Antibody side chains at the surface of phage regulatory protein CII

The antibody Fv described here covers a largely helical surface of phage regulatory protein CII (CP76), from Betaproteobacteria. Nonpolar patches lie between acidic side chains on a helix near the N-terminus, bordered by loops and neighboring helices.

Target sequence: MYQDQFEAIALAIADSGKPFKLVAAHVFPDMKPASAYARLKACCSAAGDQRLSLGHLLMLMQFCERYDPLYFLCDELGLRRPRKREPDDEHEDEAVKLVEVINQAADTMNRAVRAMEQLKVRGGIRAVA

Starting design: VH: QVQLQESGPGLVKPSETLSLTCTVSGFILDPHSDHWVRQAPGKGLEWLGVIILNETTRYNTPFTSRLTISVDTSKNQFSLKLSSVTAADTAVYYCARMITIDRIHWGQGTLVTVSS VL: EIVLTQSPDFQSVTPKEKVTITCRASQSVNKYLHWYQQKPDQSPKLLIKHASTLMSGIPSRFSGSGSGTDFTLTINSLEAEDAATYYCQQTLQLPFTFGQGTKLEIK

Co-folded model of the target and the binder:
């Protein structure tokens, strides 16, 4: 179990066997190399406020061939971690189950975010009129 | 060229705190994680813990109450403190800096003996 | 915690013979299993990453195979300098763990 998303991202990159600069260039292909490096580094730090988009996170996991951020989400949501598809895996039903797990995790996260926003609004705002 | 060197007392009394420092020389700008691994005489390798990106620490389960890993970025050093030591903590202690799985720099190791 | 169990603990082998060392994980580690070699009074040396990828500079007589829970390190024609202790390590998750080690000696 990961402490947070930053541990998960850091582990995925560290065990990938790919230089950090190359990961950054892959995740941010439209940016100059130095800018991509700086942005990825900022996304890996809890101290800043830069974060990876879902699309960038997907590109990171694909390139690194590690799925720690997905596993972090599954752990936090109480979902089972999916099994990686084997090269000769003939179980199409496992792929369908994985898609459903991802969809359920996304739905749960959206509901949690909305609930947190509702609590924040109720806790911080009173009717003024 | 990157080099790691462990330093600290080679002899520690039981119940006291074992304290080691790893000094990293050579230049690394890349994000990294810093690890401690030990090996009791005649025994296997035991992973102790890590500090990731100079921020997040994680410790192997048996050591969560006794182990502290810290970093001094201005000196390019990271340190280990293991409290309440016993003879079972006698080992060679290695520091390692992991850039990626392909680029791990190990220290030489330093023997720490826990004895009265 | 993911426990890695190696077999055998010790093996004495005639030069030029094939050596097989196994590592079994208590749960799947996918391909995130690595093999280290350690000679006396030396730091560990990474031989094989991700189950089967040979590190640069490591002789081709070394190979690795497996995925999930069962992994094998093979030395196809043992050389005298291969006398060492071999460890598997998983990096699927923290805490990272090592196998207990397999010591190889030359007869």
């Amino acid at each position: 179990m990961y402490q947070d998303q930053f541990e998960a991202i850091a582990l995925a990159i560290a065990d990938s066997g790919k230089p950090f600069k190359l990961v950054a260039a892959h995740v941010f292909p439209d940016m100059k190399p130095a800018s991509a490096y700086a942005r990825l580094k900022a996304c890996c730090s809890a101290a800043g406020d830069q974060r990876l988009s879902l699309g960038h996170l997907l590109m990171l996991m694909q390139f690194c061939e590690r799925y720690d951020p997905l596993y972090f989400l599954c752990d936090e949501l109480g979902l089972r971690r999916p099994r990686k598809r084997e090269p000769d895996d003939e179980h199409e039903d496992e792929a369908v189950k994985l898609v459903e797990v991802i969809n359920q995790a996304a739905d749960t996260m959206n509901r949690a975010v909305r609930a947190m926003e509702q609590l924040k609004v109720r806790g911080g705002i009173r009717a003024v009129a | 060229q990157v080099q790691l060197q462990e330093s600290g007392p080679g002899l520690v009394k039981p119940s006291e705190t074992l304290s080691l420092t790893c000094t990293v020389s050579g230049f690394i700008l890349d994000p990294h994680s810093d690890h401690w691994v030990r090996q009791a005489p005649g025994k296997g390798l035991e992973w102790l813990g890590v500090i990731i990106l100079n921020e997040t620490t994680r410790y192997n389960t048996p050591f969560t109450s006794r182990l502290t890993i810290s970093v001094d970025t201005s000196k390019n050093q990271f340190s280990l403190k293991l409290s309440s030591v016993t003879a079972a903590d006698t080992a060679v202690y290695y520091c390692a800096r992991m850039i990626t799985i392909d680029r791990i720099h190990w220290g030489q190791g330093t023997l720490v003996t826990v004895s009265s | 915690e993911i426990v890695l169990t190696q077999s055998p603990d010790f093996q004495s082998v005639t030069p030029k013979e094939k050596v097989t060392i196994t590592c079994r994980a208590s749960q799947s580690v996918n391909k995130y299993l690595h093999w280290y070699q350690q000679k006396p009074d030396q730091s560990p040396k990474l031989l094989i990453k991700h189950a089967s990828t040979l590190m640069s500079g490591i002789p081709s007589r070394f190979s690795g195979s497996g995925s999930g829970t069962d992994f094998t390190l093979t030395i196809n024609s043992l050389e005298a300098e291969d006398a060492a202790t071999y460890y598997c390590q998983q990096t699927l998750q923290l805490p990272f763990t090592f196998g207990q080690g397999t010591k190889l000696e030359i007869k």

Numbering is sequential along each chain and follows no antibody scheme. Nothing here is measured: the structures are predicted, and each replacement's effect is inferred from how the model scores the interface. Each candidate is made from the baseline, the best design so far, and compared with it.

The first candidate carries heavy-chain L53D in CDR-H2, where the leucine rests against target C44. It ranks far lower, and the model cannot place it with confidence. A charged group is probably a poor substitute at this nonpolar contact.

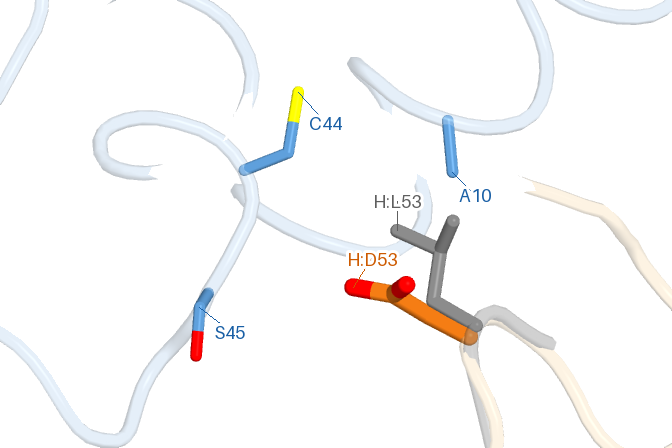
Heavy-chain L53D is overlaid on the baseline pose near target A10, C44 and S45, with the old side chain gray, the new one orange and target residues blue. Each close-up shows one of several predicted models, with close polar atoms joined by dashes; the description keeps to bonds found in a majority of the models.

Heavy-chain L53I exchanges the same leucine beside target C44 for its isomer. The predicted loss is again large, with no reliable pose. Since isoleucine is also nonpolar but branches closer to the backbone, leucine's shape seems to matter as well as its chemistry.

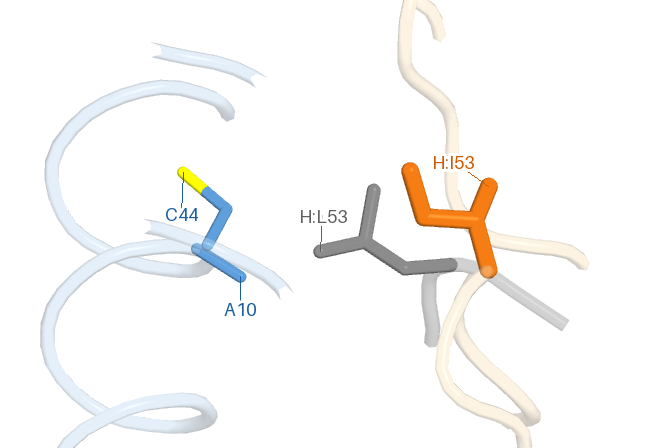
Heavy-chain L53I is overlaid on the baseline pose beside target A10 and C44.

Light-chain H50N replaces a CDR-L2 histidine that hydrogen-bonds to the backbone of target D15. This candidate comes out far behind in the prediction, and its placement is uncertain. Asparagine can also form hydrogen bonds, but may lack the ring's reach and bulk.

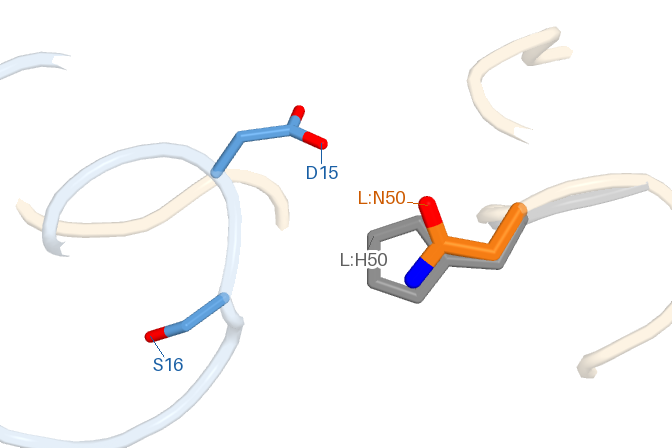
Light-chain H50N is overlaid on the baseline pose near target D15 and S16.

Heavy-chain H32V alters a CDR-H1 residue with no consistent target contact. The result is inferior by the score, and no dependable pose emerges. Contacts do not explain this, though the histidine might support its loop.

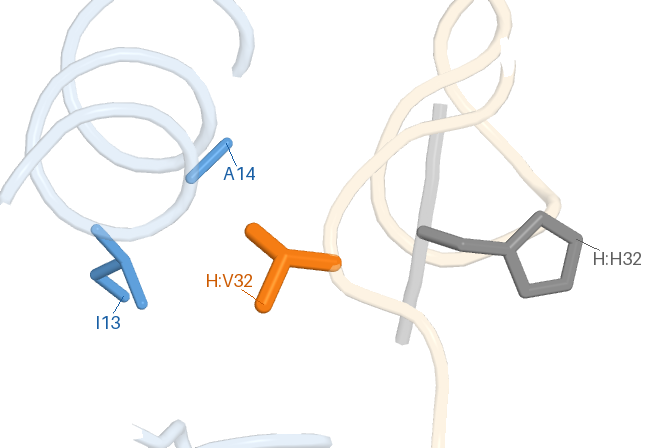
Heavy-chain H32V is shown with target I13 and A14.

In CDR-H3, heavy-chain I101R replaces an isoleucine that lies against target D15 and shares a backbone-to-backbone hydrogen bond with target A14. A large predicted loss follows, leaving the binding geometry unresolved. Arginine might seem suited to an acidic neighbor, but it is probably too long for this space.

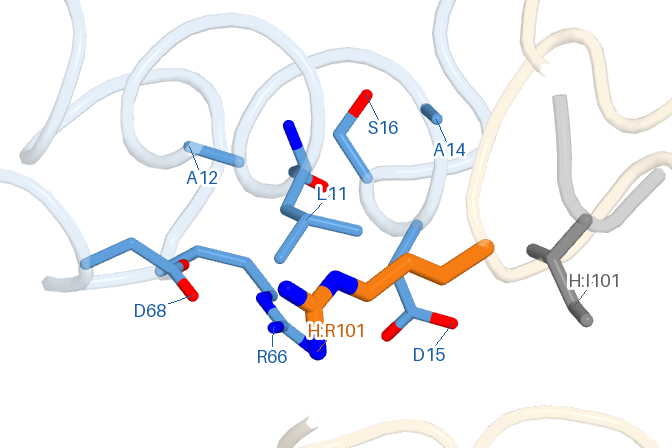
Heavy-chain I101R is overlaid on the baseline pose among target residues including A14, D15, R66 and D68.

The next candidate combines heavy-chain E55R and I101V. The CDR-H2 glutamate touches and hydrogen-bonds to target S45, while the isoleucine meets target A14 and D15. The pair ranks far lower and cannot be placed reliably. The charge reversal is a plausible cause, but this candidate alone cannot separate the replacements.

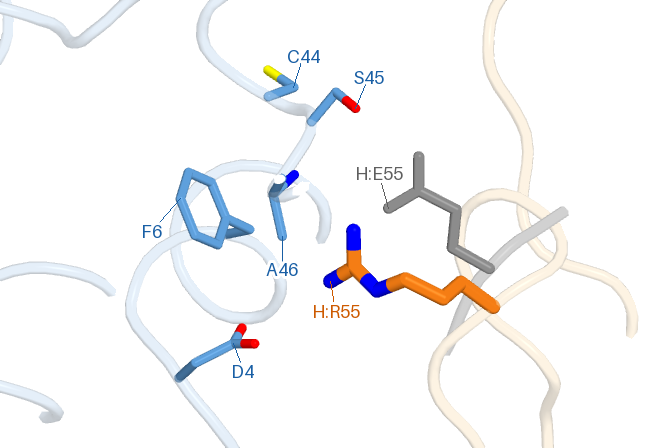
Heavy-chain E55R is shown with target D4, F6, C44, S45 and A46.

Light-chain L94V shortens a CDR-L3 side chain that sits against target E7. It ranks about level, so the baseline stays. Valine only grazes target E7 and L11. Heavy-chain I52 now meets both, and light-chain H50 meets target S16, while light-chain F96 loses target L11. These shifts may offset one another.

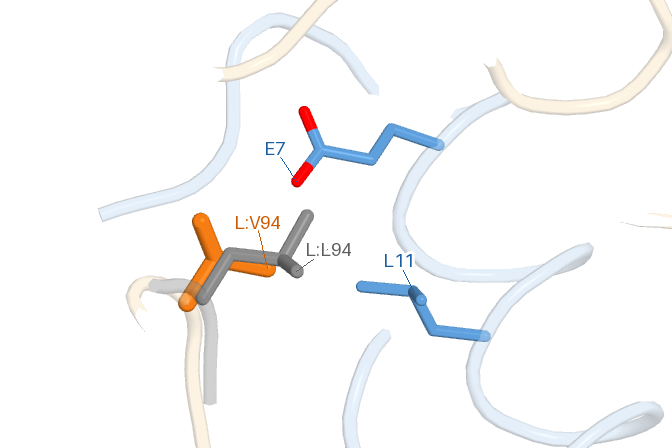
Light-chain L94V is shown beside target E7 and L11.

Heavy-chain T100N changes a CDR-H3 threonine that contacts target G17. The candidate comes out ahead in the prediction and becomes the baseline. Asparagine keeps that contact and also reaches target A14, suggesting a closer fit where the helix gives way to a loop.

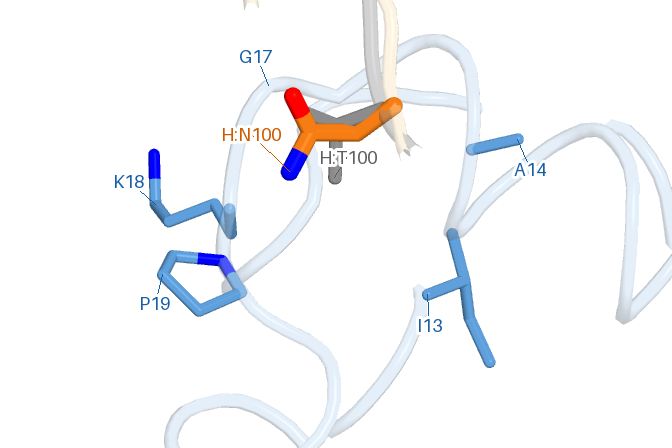
Heavy-chain T100N is shown with target I13, A14, G17, K18 and P19.

Heavy-chain L29D replaces a CDR-H1 leucine that has no stable partner on the target. It brings a predicted gain and is carried forward. The aspartate's backbone hydrogen-bonds to target Y37, so the side chain may help indirectly, by favoring a suitable loop conformation.

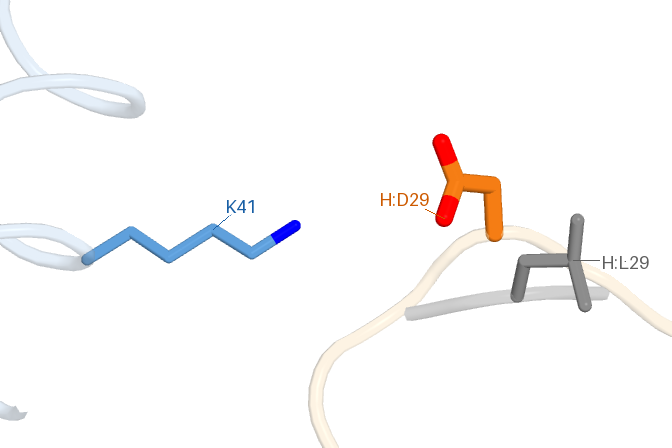
Heavy-chain L29D is shown with target K41.

Heavy-chain D102N and light-chain Y32A come together. The CDR-H3 aspartate just brushes target G17, while the CDR-L1 tyrosine leans on target R66 and hydrogen-bonds to the backbone of target E65. The combination is superior by the score, and both replacements enter the baseline.

The asparagine hydrogen-bonds to the backbone of target G17, and the alanine only skims target D15 and R66. Light-chain L92 gains a backbone hydrogen bond to target Y2, while light-chain Q93 contacts target Y2 and recovers a bond to target R81. Light-chain K31 loses its salt bridge with target E65, and light-chain H50 loses a hydrogen bond to target D15. Removing the ring may let CDR-L3 settle differently, though this comparison cannot divide the credit.

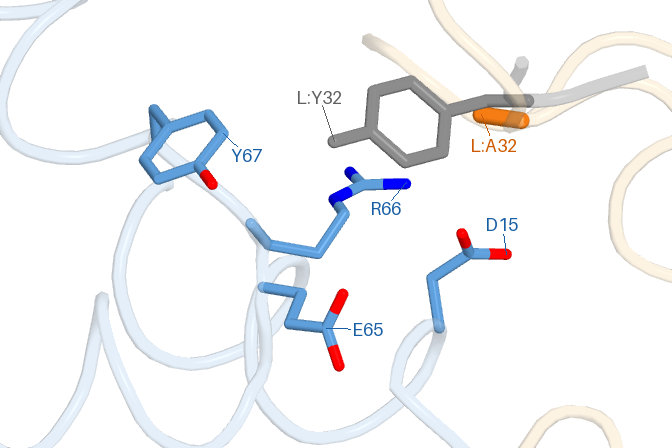
Light-chain Y32A is shown with target D15, E65, R66 and Y67.

Light-chain A32Y restores tyrosine where alanine lightly touches target D15 and R66. It ranks lower, so alanine stays. The tyrosine's earlier contacts return, as does the bond from light-chain H50 to target D15, but light-chain L92 and Q93 lose target Y2. This isolates a benefit of alanine in this baseline, plausibly from letting CDR-L3 reach the target's N-terminus.

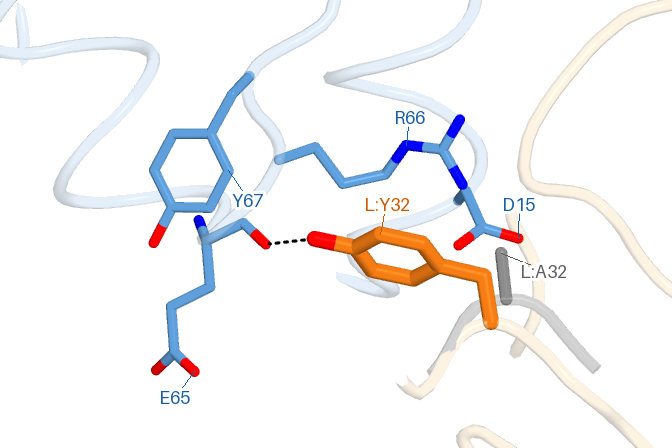
Light-chain A32Y is shown near target D15, E65, R66 and Y67.

Heavy-chain I101V, now alone, trims the residue that meets target A14 and D15. The prediction is essentially unchanged, and the baseline keeps isoleucine. Valine preserves both contacts, so the extra carbon appears dispensable. That points toward heavy-chain E55R as the trouble in the earlier pair, although the baseline has since changed.

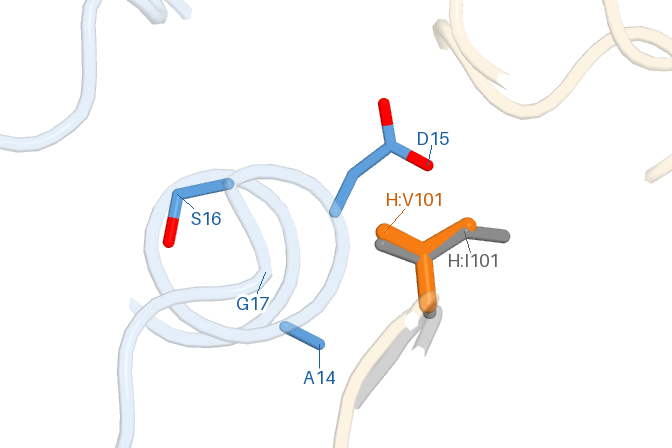
Heavy-chain I101V is shown with target A14, D15, S16 and G17.

Light-chain T91W and Q93E both alter CDR-L3. The threonine hydrogen-bonds to target D15 and, through its backbone, to target R66. The glutamine touches target Y2 and bonds to target R81. This candidate is far inferior by the score, with no trustworthy pose. Tryptophan removes a hydroxyl and may crowd the site, but the added charge could also contribute.

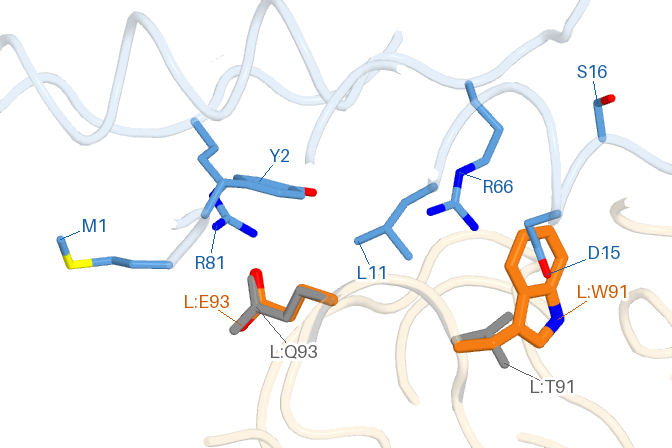
Light-chain T91W and Q93E are overlaid on the baseline pose near target residues including Y2, D15, R66 and R81.

Heavy-chain S33W and N102D replace a CDR-H1 serine without a persistent contact and the asparagine bonded to the backbone of target G17. The candidate finishes roughly even, and neither replacement is kept. Tryptophan covers target A10, L11 and A14, but heavy-chain M98 loses target A14 and light-chain L94 loses target L11. Aspartate touches target G17 without the hydrogen bond. The new packing may simply balance what is lost.

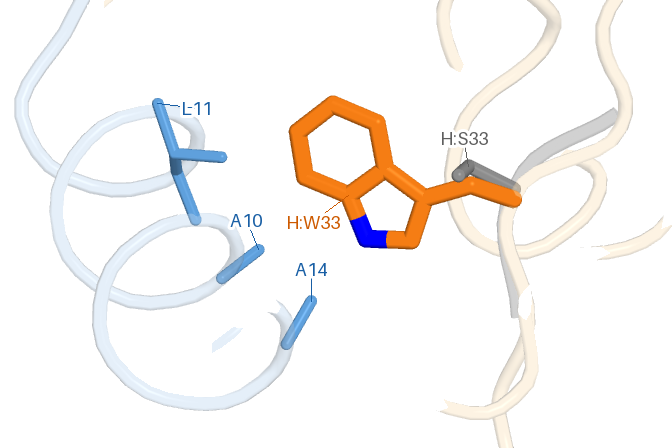
Heavy-chain S33W is shown with target A10, L11 and A14.

Light-chain H34Y enlarges a CDR-L1 residue that hydrogen-bonds to target D15. It falls far behind in the prediction. Tyrosine still makes that bond, but light-chain L92 loses its backbone bond to target R66, and light-chain Q93 loses target Y2. The longer side chain probably displaces the neighboring interface.

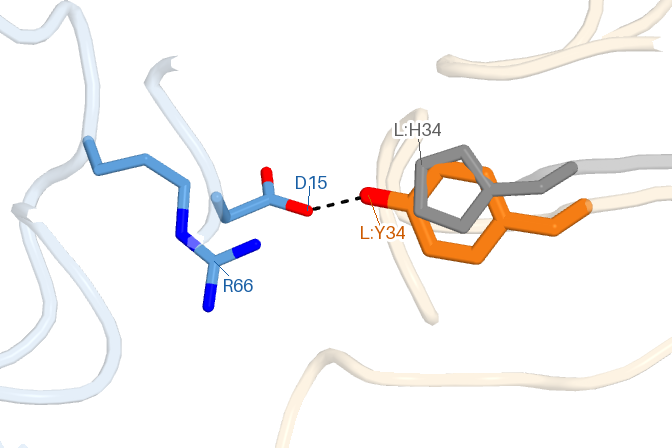
Light-chain H34Y is shown beside target D15 and R66.

The best design overall carries heavy-chain L29D, T100N and D102N with light-chain Y32A. It ranks far higher than the starting design, and its interface is predicted with confidence.

Final design: VH: QVQLQESGPGLVKPSETLSLTCTVSGFIDDPHSDHWVRQAPGKGLEWLGVIILNETTRYNTPFTSRLTISVDTSKNQFSLKLSSVTAADTAVYYCARMININRIHWGQGTLVTVSS VL: EIVLTQSPDFQSVTPKEKVTITCRASQSVNKALHWYQQKPDQSPKLLIKHASTLMSGIPSRFSGSGSGTDFTLTINSLEAEDAATYYCQQTLQLPFTFGQGTKLEIK

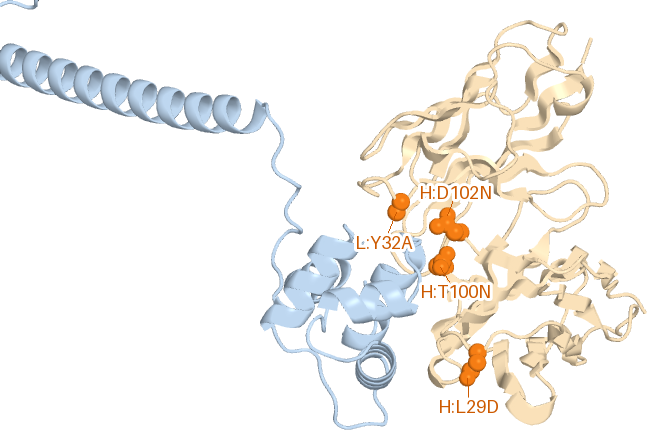
The final complex is shown with the target pale blue, the binder pale orange and side chains that differ from the start as orange spheres.

The predictions favor a close fit around target A14, D15 and G17. Target D15 takes hydrogen bonds from light-chain H34, H50 and T91, and both histidines outrank the alternatives tried. Heavy-chain position 101 suits a compact, branched nonpolar residue, either isoleucine or valine. Asparagine is favored at heavy-chain 100, and another at heavy-chain 102 bonds to target G17, though its separate benefit is untested.

Around this center, the predictions favor aspartate at heavy-chain 29, histidine at heavy-chain 32 and leucine at heavy-chain 53. They also favor a small side chain at light-chain 32, with CDR-L3 reaching target Y2. They argue against extra bulk near target D15, such as arginine at heavy-chain 101 or tyrosine at light-chain 34. Tryptophan at light-chain 91 and charge reversal at heavy-chain 55 also look unfavorable, although that evidence comes from paired replacements.